The target is a DUF4253 domain-containing protein from Actinomycetes.

Target sequence: MGWQGPVNHHPPSPLSAMLRSWEDRFGVRVVRVGFDTLDVSVAAPPVTEEHALHVAAEHFAFCPDNVQQGPETLREYAKAIQGGNSWSFWWD

Starting minibinder sequence: SKKKALKEHFEELRIVLDVLLPMFGGESNVDPKRMLELLKEARKNPEKAEELFKYLRENFSERAHKRIDHQYKEFRRIMALN

The predicted pose of the binder on its target:
């Protein structure tokens, strides 16, 4: 499901609330929206292992397919996003 | 080792639940105090994690089930290690 629902018809979803939080905390900006994908740039990514693990849990809650169909654990997923300036999401 | 893997998994699970609760708790029947008690017991005795995962599946909304089921599947994989 893409980001095409009008916000003015519904309260913000948990997904949109997470994205707004990421914009505030990490300087996340949407770069590309596809039918079932989302790509964002990340100006100030998490740089410690502990912080990256917490953000990985947020990615998992936001888009569980990223973890289920990629790295098997949050710890491995966290390594992939630590210090990274680009996050990509795909919903099956 | 199996014990280390379980410890790490329950640490990851706690982090996941801290995200899921604010995200989906308003549409769920989860009592945070009860959830944390069950997690504490599962950390002490991993066989009690079955009770924890049953509680999570029954009391979080359907939108959280995919995330809970993933965590349960990982727990079961670790428990099956030699």
């Amino acid at each position: 499901m893409g980001w095409q629902g009008p916000v003015n018809h519904h309260p913000p979803s948990p997904l949109s609330a997470m994205l707004r939080s990421w914009e505030d905390r990490f300087g996340v900006r949407v770069v590309r929206v596809g039918f079932d994908t989302l790509d964002v740039s990340v100006a100030a990514p998490p740089v410690t292992e502990e912080h990256a693990l917490h953000v990985a849990a947020e990615h998992f809650a936001f888009c569980p397919d990223n973890v289920q169909q990629g790295p098997e654990t949050l710890r491995e997923y966290a390594k992939a996003i630590q210090g990274g300036n680009s996050w990509s999401f795909w919903w099956d | 080792s199996k014990k280390k893997a379980l410890k790490e998994h329950f640490e990851e699970l706690r982090i996941v639940l801290d995200v899921l609760l604010p995200m989906f708790g308003g549409e769920s029947n989860v009592d945070p105090k009860r959830m944390l008690e069950l997690l504490k017991e599962a950390r002490k005795n991993p066989e009690k994690a079955e009770e924890l995962f049953k509680y999570l599946r029954e009391n979080f909304s359907e939108r959280a089930h995919k995330r809970i089921d993933h965590q349960y599947k990982e727990f079961r994989r670790i428990m099956a290690l030699n």

All structures and outcomes here come from computational prediction, and none has been measured in an experiment.

## Mutant 1: K73R

Does K73R reduce binding to the target?

Prediction: No, binding holds. K73, in the binder's helix 4, has no lasting contact with the target, and arginine only grazes target Q68. Binder E8 gains a salt bridge with target R75, without evident benefit. The starting design remains the reference, the best design so far, on which each mutant is built.

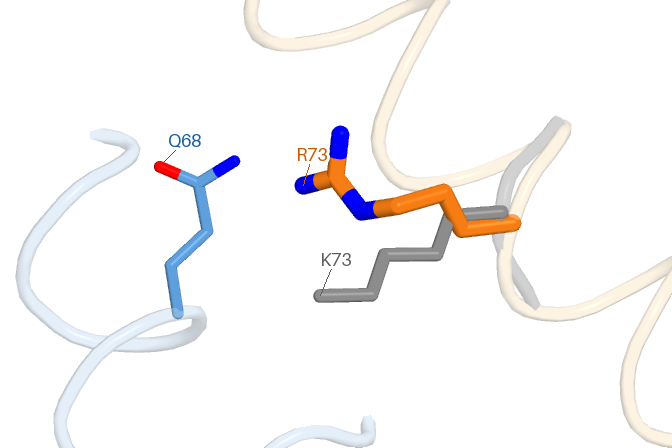
K73R near target Q68, with the old side chain in gray, the new one in orange and target residues in blue. Only one of the repeated predictions is pictured each time, with dashes for its possible hydrogen bonds; the text counts only contacts that most of the models share.

## Mutant 2: K66R

Does K66R give better affinity than the reference has?

Prediction: No, poorer affinity. In helix 4, the binder's K66 lies against target P64 and Q68 and forms a salt bridge with D65. Arginine keeps the bridge and hydrogen-bonds to Q68, but gives up the packing, while binder L20 loses touch with target A61. Positive charge alone is apparently not enough, so K66 stays.

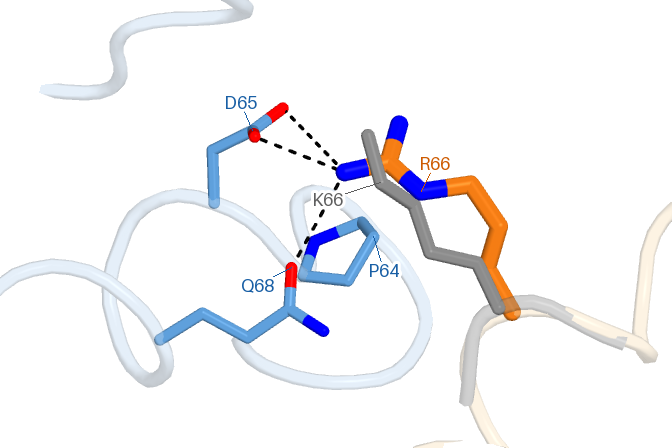
K66R with target P64, D65 and Q68.

## Mutant 3: K66T

Is K66T worth making?

Prediction: Probably not; binding is expected to fall. The short, branched threonine loses the salt bridge with target D65 and only brushes P64 and Q68. Binder E8 and L20 also lose their packing against target R75 and A61, respectively. Threonine may fill this site too poorly, and it is not kept.

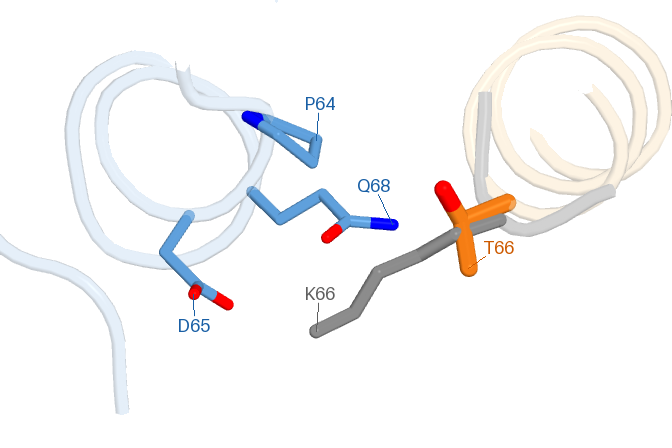
K66T with target P64, D65 and Q68.

## Mutant 4: P22R

A quick check on P22R: gain, loss or wash?

Prediction: Gain. P22, in the binder's helix 1, makes no sustained contact with the target. Arginine reaches target E58 and forms a salt bridge, although it also comes near the positive charge of target R25. The attraction seems to outweigh the repulsion, and replacing proline may also steady the helix. This mutant becomes the reference.

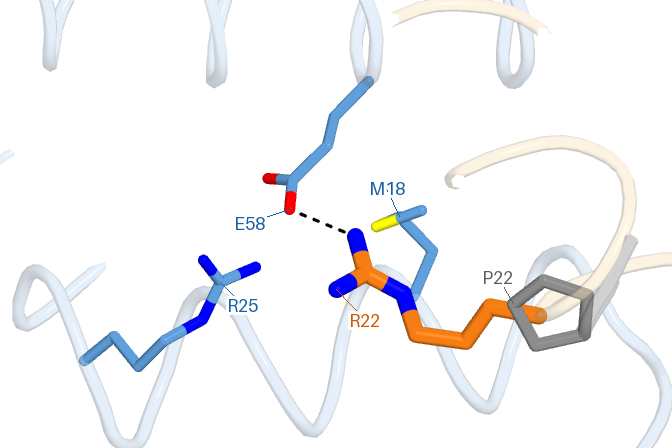
P22R with target M18, R25 and E58.

## Mutant 5: E11K

Suppose E11K is introduced. What happens to binding?

Prediction: It probably weakens. The binder's E11, in helix 1, forms a salt bridge with target R75, whereas lysine finds no stable partner. Reversing the charge removes an attraction and puts a positive group near an arginine, which likely explains the loss. E11 stays.

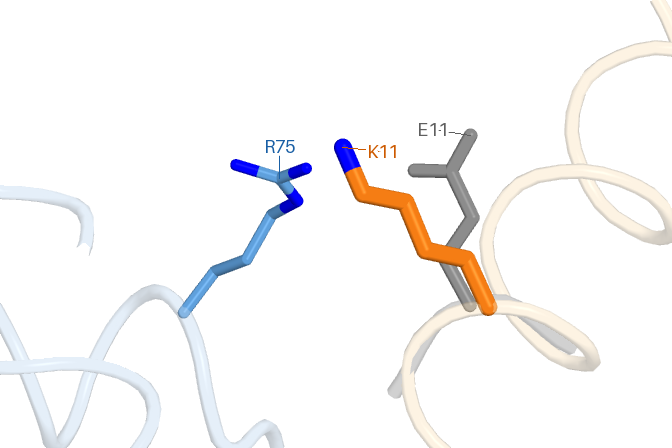
E11K with target R75.

## Mutant 6: K66H

Does K66H reduce binding to the target?

Prediction: Yes, it reduces it. Histidine keeps the binder's contact with target P64 and adds a hydrogen bond to Q68, but the salt bridge with D65 disappears. As with arginine, a side-chain hydrogen bond to Q68 does not appear sufficient to match lysine. The reference is unchanged.

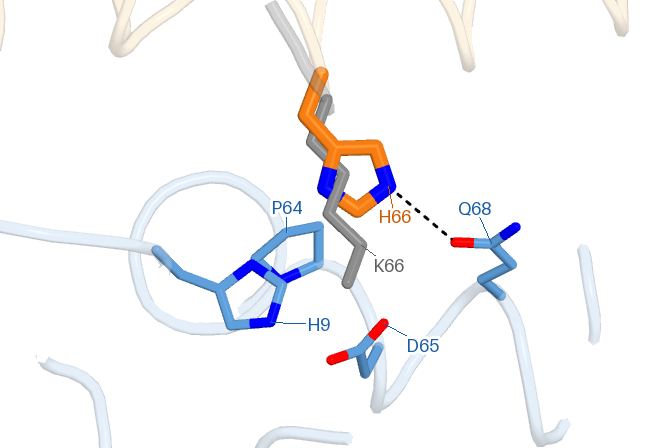
K66H with target H9, P64, D65 and Q68.

## Mutant 7: I15V

Does I15V improve on the affinity of the reference?

Prediction: No, affinity is much poorer. From helix 1, the binder's I15 rests against target L53, H54 and A57. Valine, just one carbon smaller, reaches only H54. This largely nonpolar patch seems to need the full length of isoleucine, which is retained.

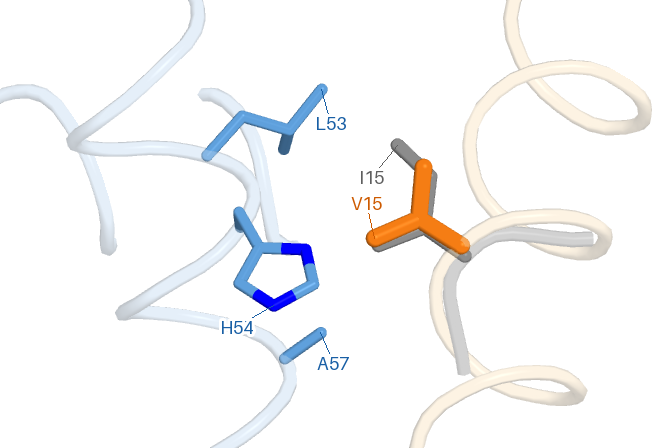
I15V with target L53, H54 and A57.

## Mutant 8: K66N

Is K66N a worthwhile change?

Prediction: Not for binding; no real change is expected. Asparagine still sits against target P64 but lacks the salt bridge with D65. That bridge therefore looks dispensable, and its loss cannot by itself account for the threonine and histidine results. The contacts do not explain why asparagine fares better than they do. The reference keeps K66.

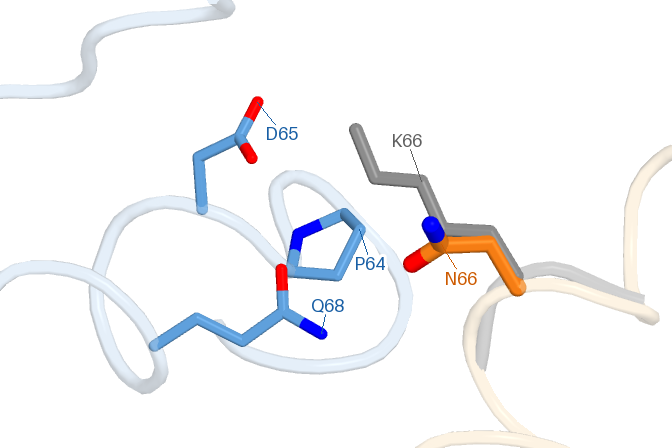
K66N with target P64, D65 and Q68.

## Mutant 9: M23R

Is M23R a gain, a loss or a wash?

Prediction: A large loss. The binder's M23, in helix 1, nestles among target P14, M18 and A61, all nonpolar. With arginine there, the binder cannot be placed reliably on the target, so no new contacts can be described. The likely problem is a charge in a greasy site that offers it no partner. M23 stays.

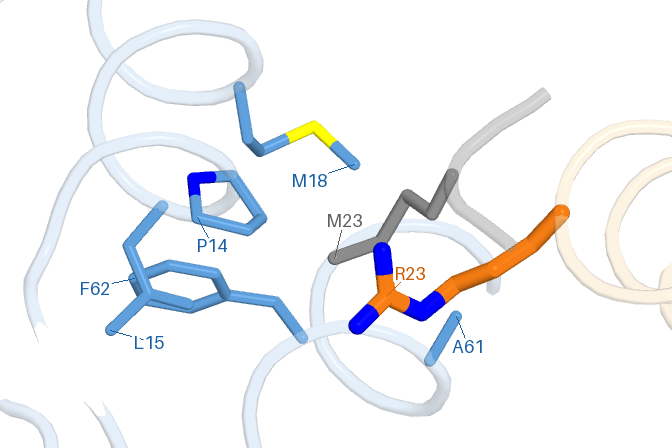
M23R with target P14, L15, M18, A61 and F62.

## Mutant 10: R67Y

What happens to binding if the binder carries R67Y?

Prediction: It probably weakens a great deal. The binder's R67, in helix 4, lies against target F60, A61 and P64 and hydrogen-bonds to the A61 backbone. Tyrosine does the same, yet binder E12 loses contact with target L74, and binder K66 loses its bridge to target D65. The local contacts do not explain the drop, though the rigid ring may shift how the binder sits. Tyrosine is not kept.

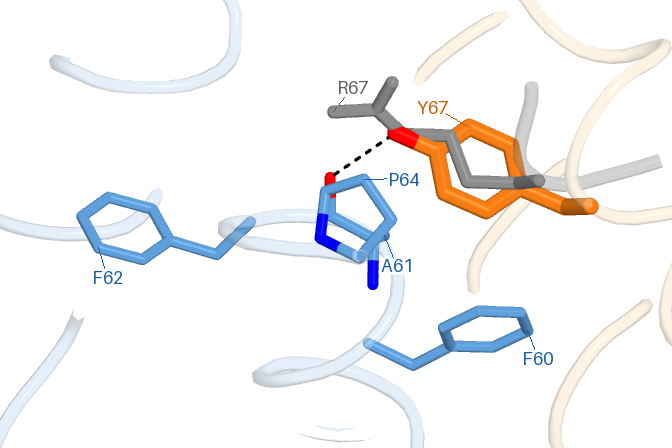
R67Y with target F60, A61, F62 and P64.

## Mutant 11: R67Q

Does R67Q reduce binding to the target?

Prediction: No, it increases it. Glutamine preserves the packing against target F60, A61 and P64 and hydrogen-bonds to the backbone of F60 as well as A61. Nearby, binder K66 gains a backbone hydrogen bond with target Q68, and binder H70 bonds to the backbone of target E72. A compact, neutral amide seems to suit this exposed backbone and may let helix 4 settle into place. This mutant is the new reference.

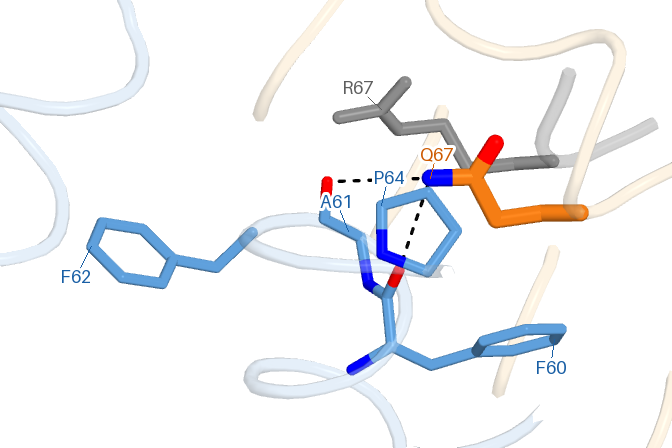
R67Q with target F60, A61, F62 and P64.

## Mutant 12: E12D

Does E12D give the binder better affinity than the reference has?

Prediction: Yes, better affinity. The binder's E12, in helix 1, touches target L74 and forms a salt bridge with R75. Aspartate keeps the bridge and lies against R75 instead of L74. The shorter side chain may hold its charge in place with less loss of flexibility. E12D joins P22R and R67Q in the reference.

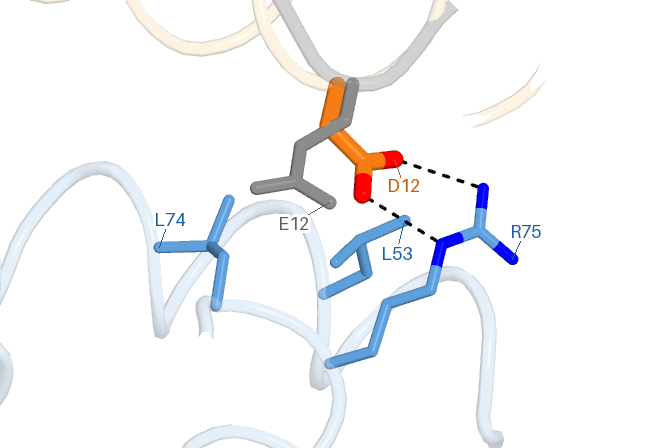
E12D with target L53, L74 and R75.

## Mutant 13: M23K

Would M23K be worth making?

Prediction: Probably not; binding is expected to fall sharply. In the current reference, binder M23 contacts target P14, L15, M18 and A61. Lysine keeps only P14 and M18, and binder R63 also loses touch with target P14. Together with the arginine result, this suggests that the site rejects positive charge, even on a chain shaped much like methionine. M23 is retained.

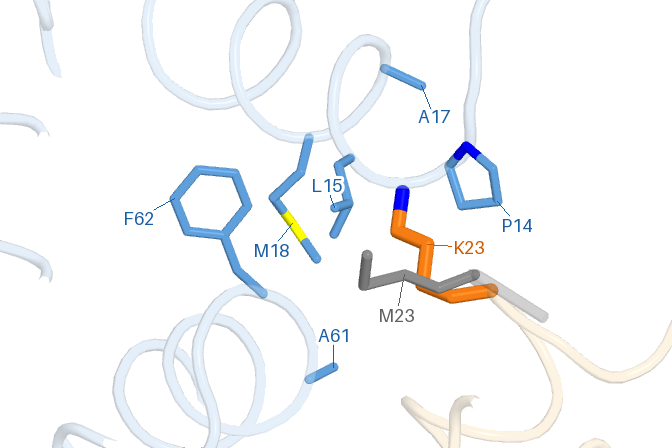
M23K with target P14, L15, A17, M18, A61 and F62.

## Mutant 14: V19Y

Another quick check, on V19Y: gain, loss or wash?

Prediction: A large loss. The binder's V19, in helix 1, sits against target A57 and E58. Tyrosine keeps these contacts and adds packing and a hydrogen bond with H54, while binder M23 picks up target F62. However, binder R22 moves away from target R25 and loses its bridge to E58, and binder F24 leaves target P14. The ring probably crowds a site sized for valine, disturbing its neighbours. V19 stays.

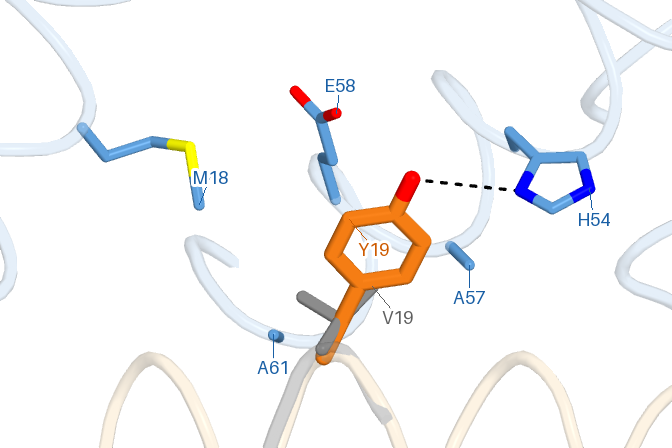
V19Y with target M18, H54, A57, E58 and A61.

## Mutant 15: Q67L

Suppose Q67L is introduced. How does binding respond?

Prediction: It probably weakens. Leucine still touches target F60 and A61, but its side chain cannot hydrogen-bond to their backbone, and it misses P64. Binder D12 and V16 gain contact with target L74, while the binder's V16, L20 and K66 lose their links to target F60, A61 and Q68, respectively. Given the tyrosine result, this position seems to need both a hydrogen-bond donor and a slim shape. Q67 stays.

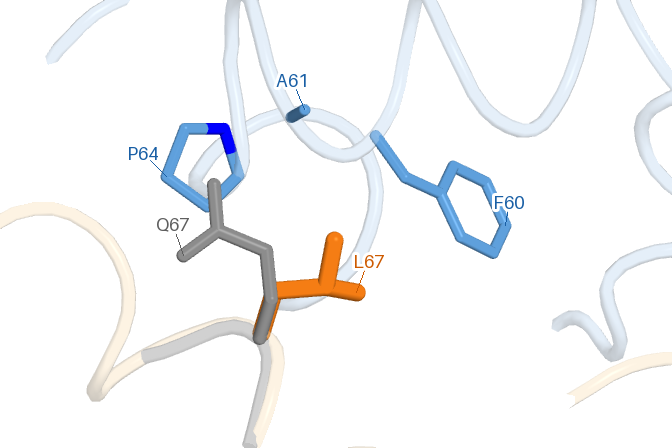
Q67L with target F60, A61 and P64.

## Mutant 16: K66L

Does K66L reduce binding to the target?

Prediction: Yes, it reduces it greatly. Leucine keeps the contact with target P64 but loses the salt bridge with D65 and the backbone hydrogen bond with Q68. Binder E8 also parts from target R75. Since asparagine is tolerated without the bridge, the trouble may be a wholly nonpolar group beside polar target residues. K66 is kept.

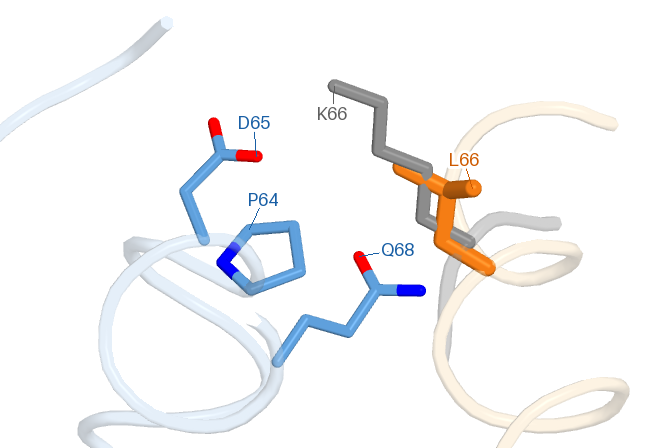
K66L with target P64, D65 and Q68.

## Mutant 17: D12Y

Does D12Y give better affinity than the reference has?

Prediction: No, far poorer affinity. Tyrosine spreads over target L53, L74 and R75 but gives up aspartate's salt bridge with R75. Binder E11 loses its own bridge to that arginine, binder E8 trades packing on it for a bridge, and binder V16 leaves target F60. Broader contact apparently cannot replace a small, well-placed acid, so D12 stays.

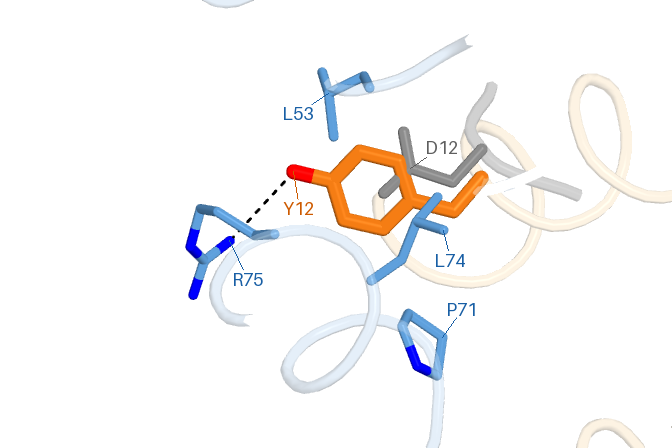
D12Y with target L53, P71, L74 and R75.

## Mutant 18: V16A

Is there anything to gain from V16A?

Prediction: Probably not; a steep fall in binding is expected. The binder's V16, in helix 1, presses against target F60, whereas alanine only skims A57 and L74. Binder Q67 loses its hydrogen bond to the F60 backbone, binder K66 loses its backbone bond with target Q68, and binder R22 drifts from target R25. The gap beside F60 likely unsettles both contacting helices. V16 is retained.

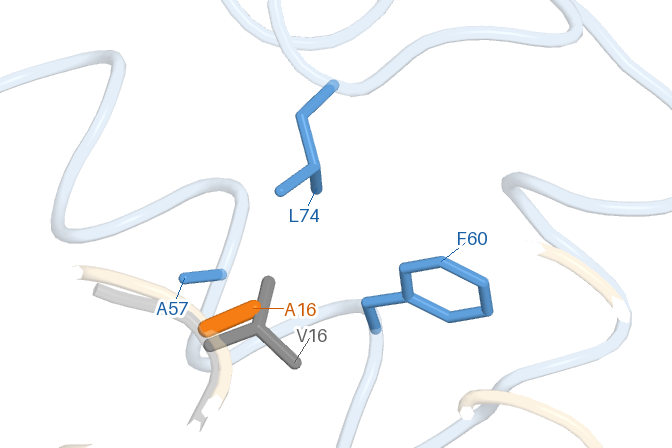
V16A with target A57, F60 and L74.

## Mutant 19: E8Q

Does E8Q come out as a gain, a loss or a wash?

Prediction: A wash. At this helix 1 position, glutamine rests against target R75 just as glutamate does, so the charge seems unimportant. Binder E11 loses its salt bridge with R75, which hints that the cost of E11K owes something to repulsion. The reference is unchanged.

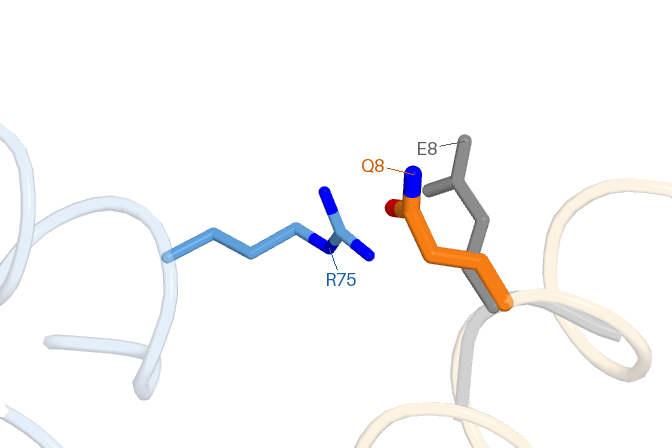
E8Q with target R75.

## What the target wants from a binder

The best design carries E12D/P22R/R67Q. It is predicted to bind far better than the starting design, with a confidently modelled interface.

Final sequence: SKKKALKEHFEDLRIVLDVLLRMFGGESNVDPKRMLELLKEARKNPEKAEELFKYLRENFSERAHKQIDHQYKEFRRIMALN

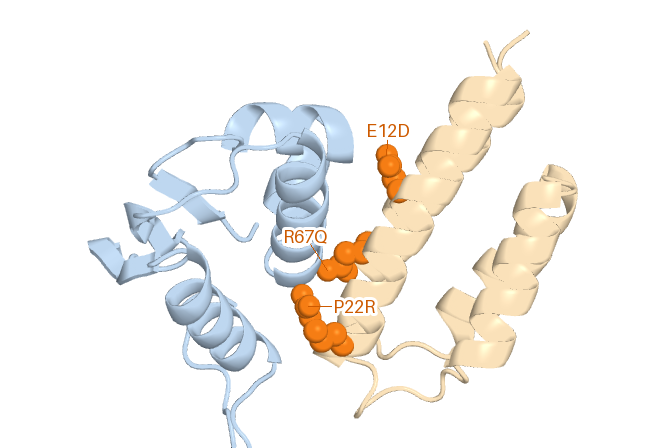
The final complex, with the target in pale blue, the binder in pale orange and the side chains that differ from the start as orange spheres.

The predictions favor closely fitted nonpolar side chains along the binder's helix 1: I15 against target L53 and H54, V16 against F60, V19 against A57 and E58, and M23 among P14, L15, M18 and A61. They argue strongly against shrinking position 15 or 16, putting a large ring at 19, or placing a positive charge at 23.

Around this core, they favor charges that complement the target. Arginine at binder position 22 pairs with target E58, and acids at 11 and 12 face target R75. Aspartate is the best residue tested at 12, while lysine at 11 and tyrosine at 12 are best avoided.

In helix 4, the predictions favor glutamine at 67, which bonds to the backbone of target F60 and A61, over arginine, leucine or tyrosine. At 66, beside target P64 and D65, they favor lysine, with asparagine about equal; arginine, threonine, histidine and especially leucine do worse. Binder positions 8 and 73 tolerate the conservative changes tested, with no predicted gain.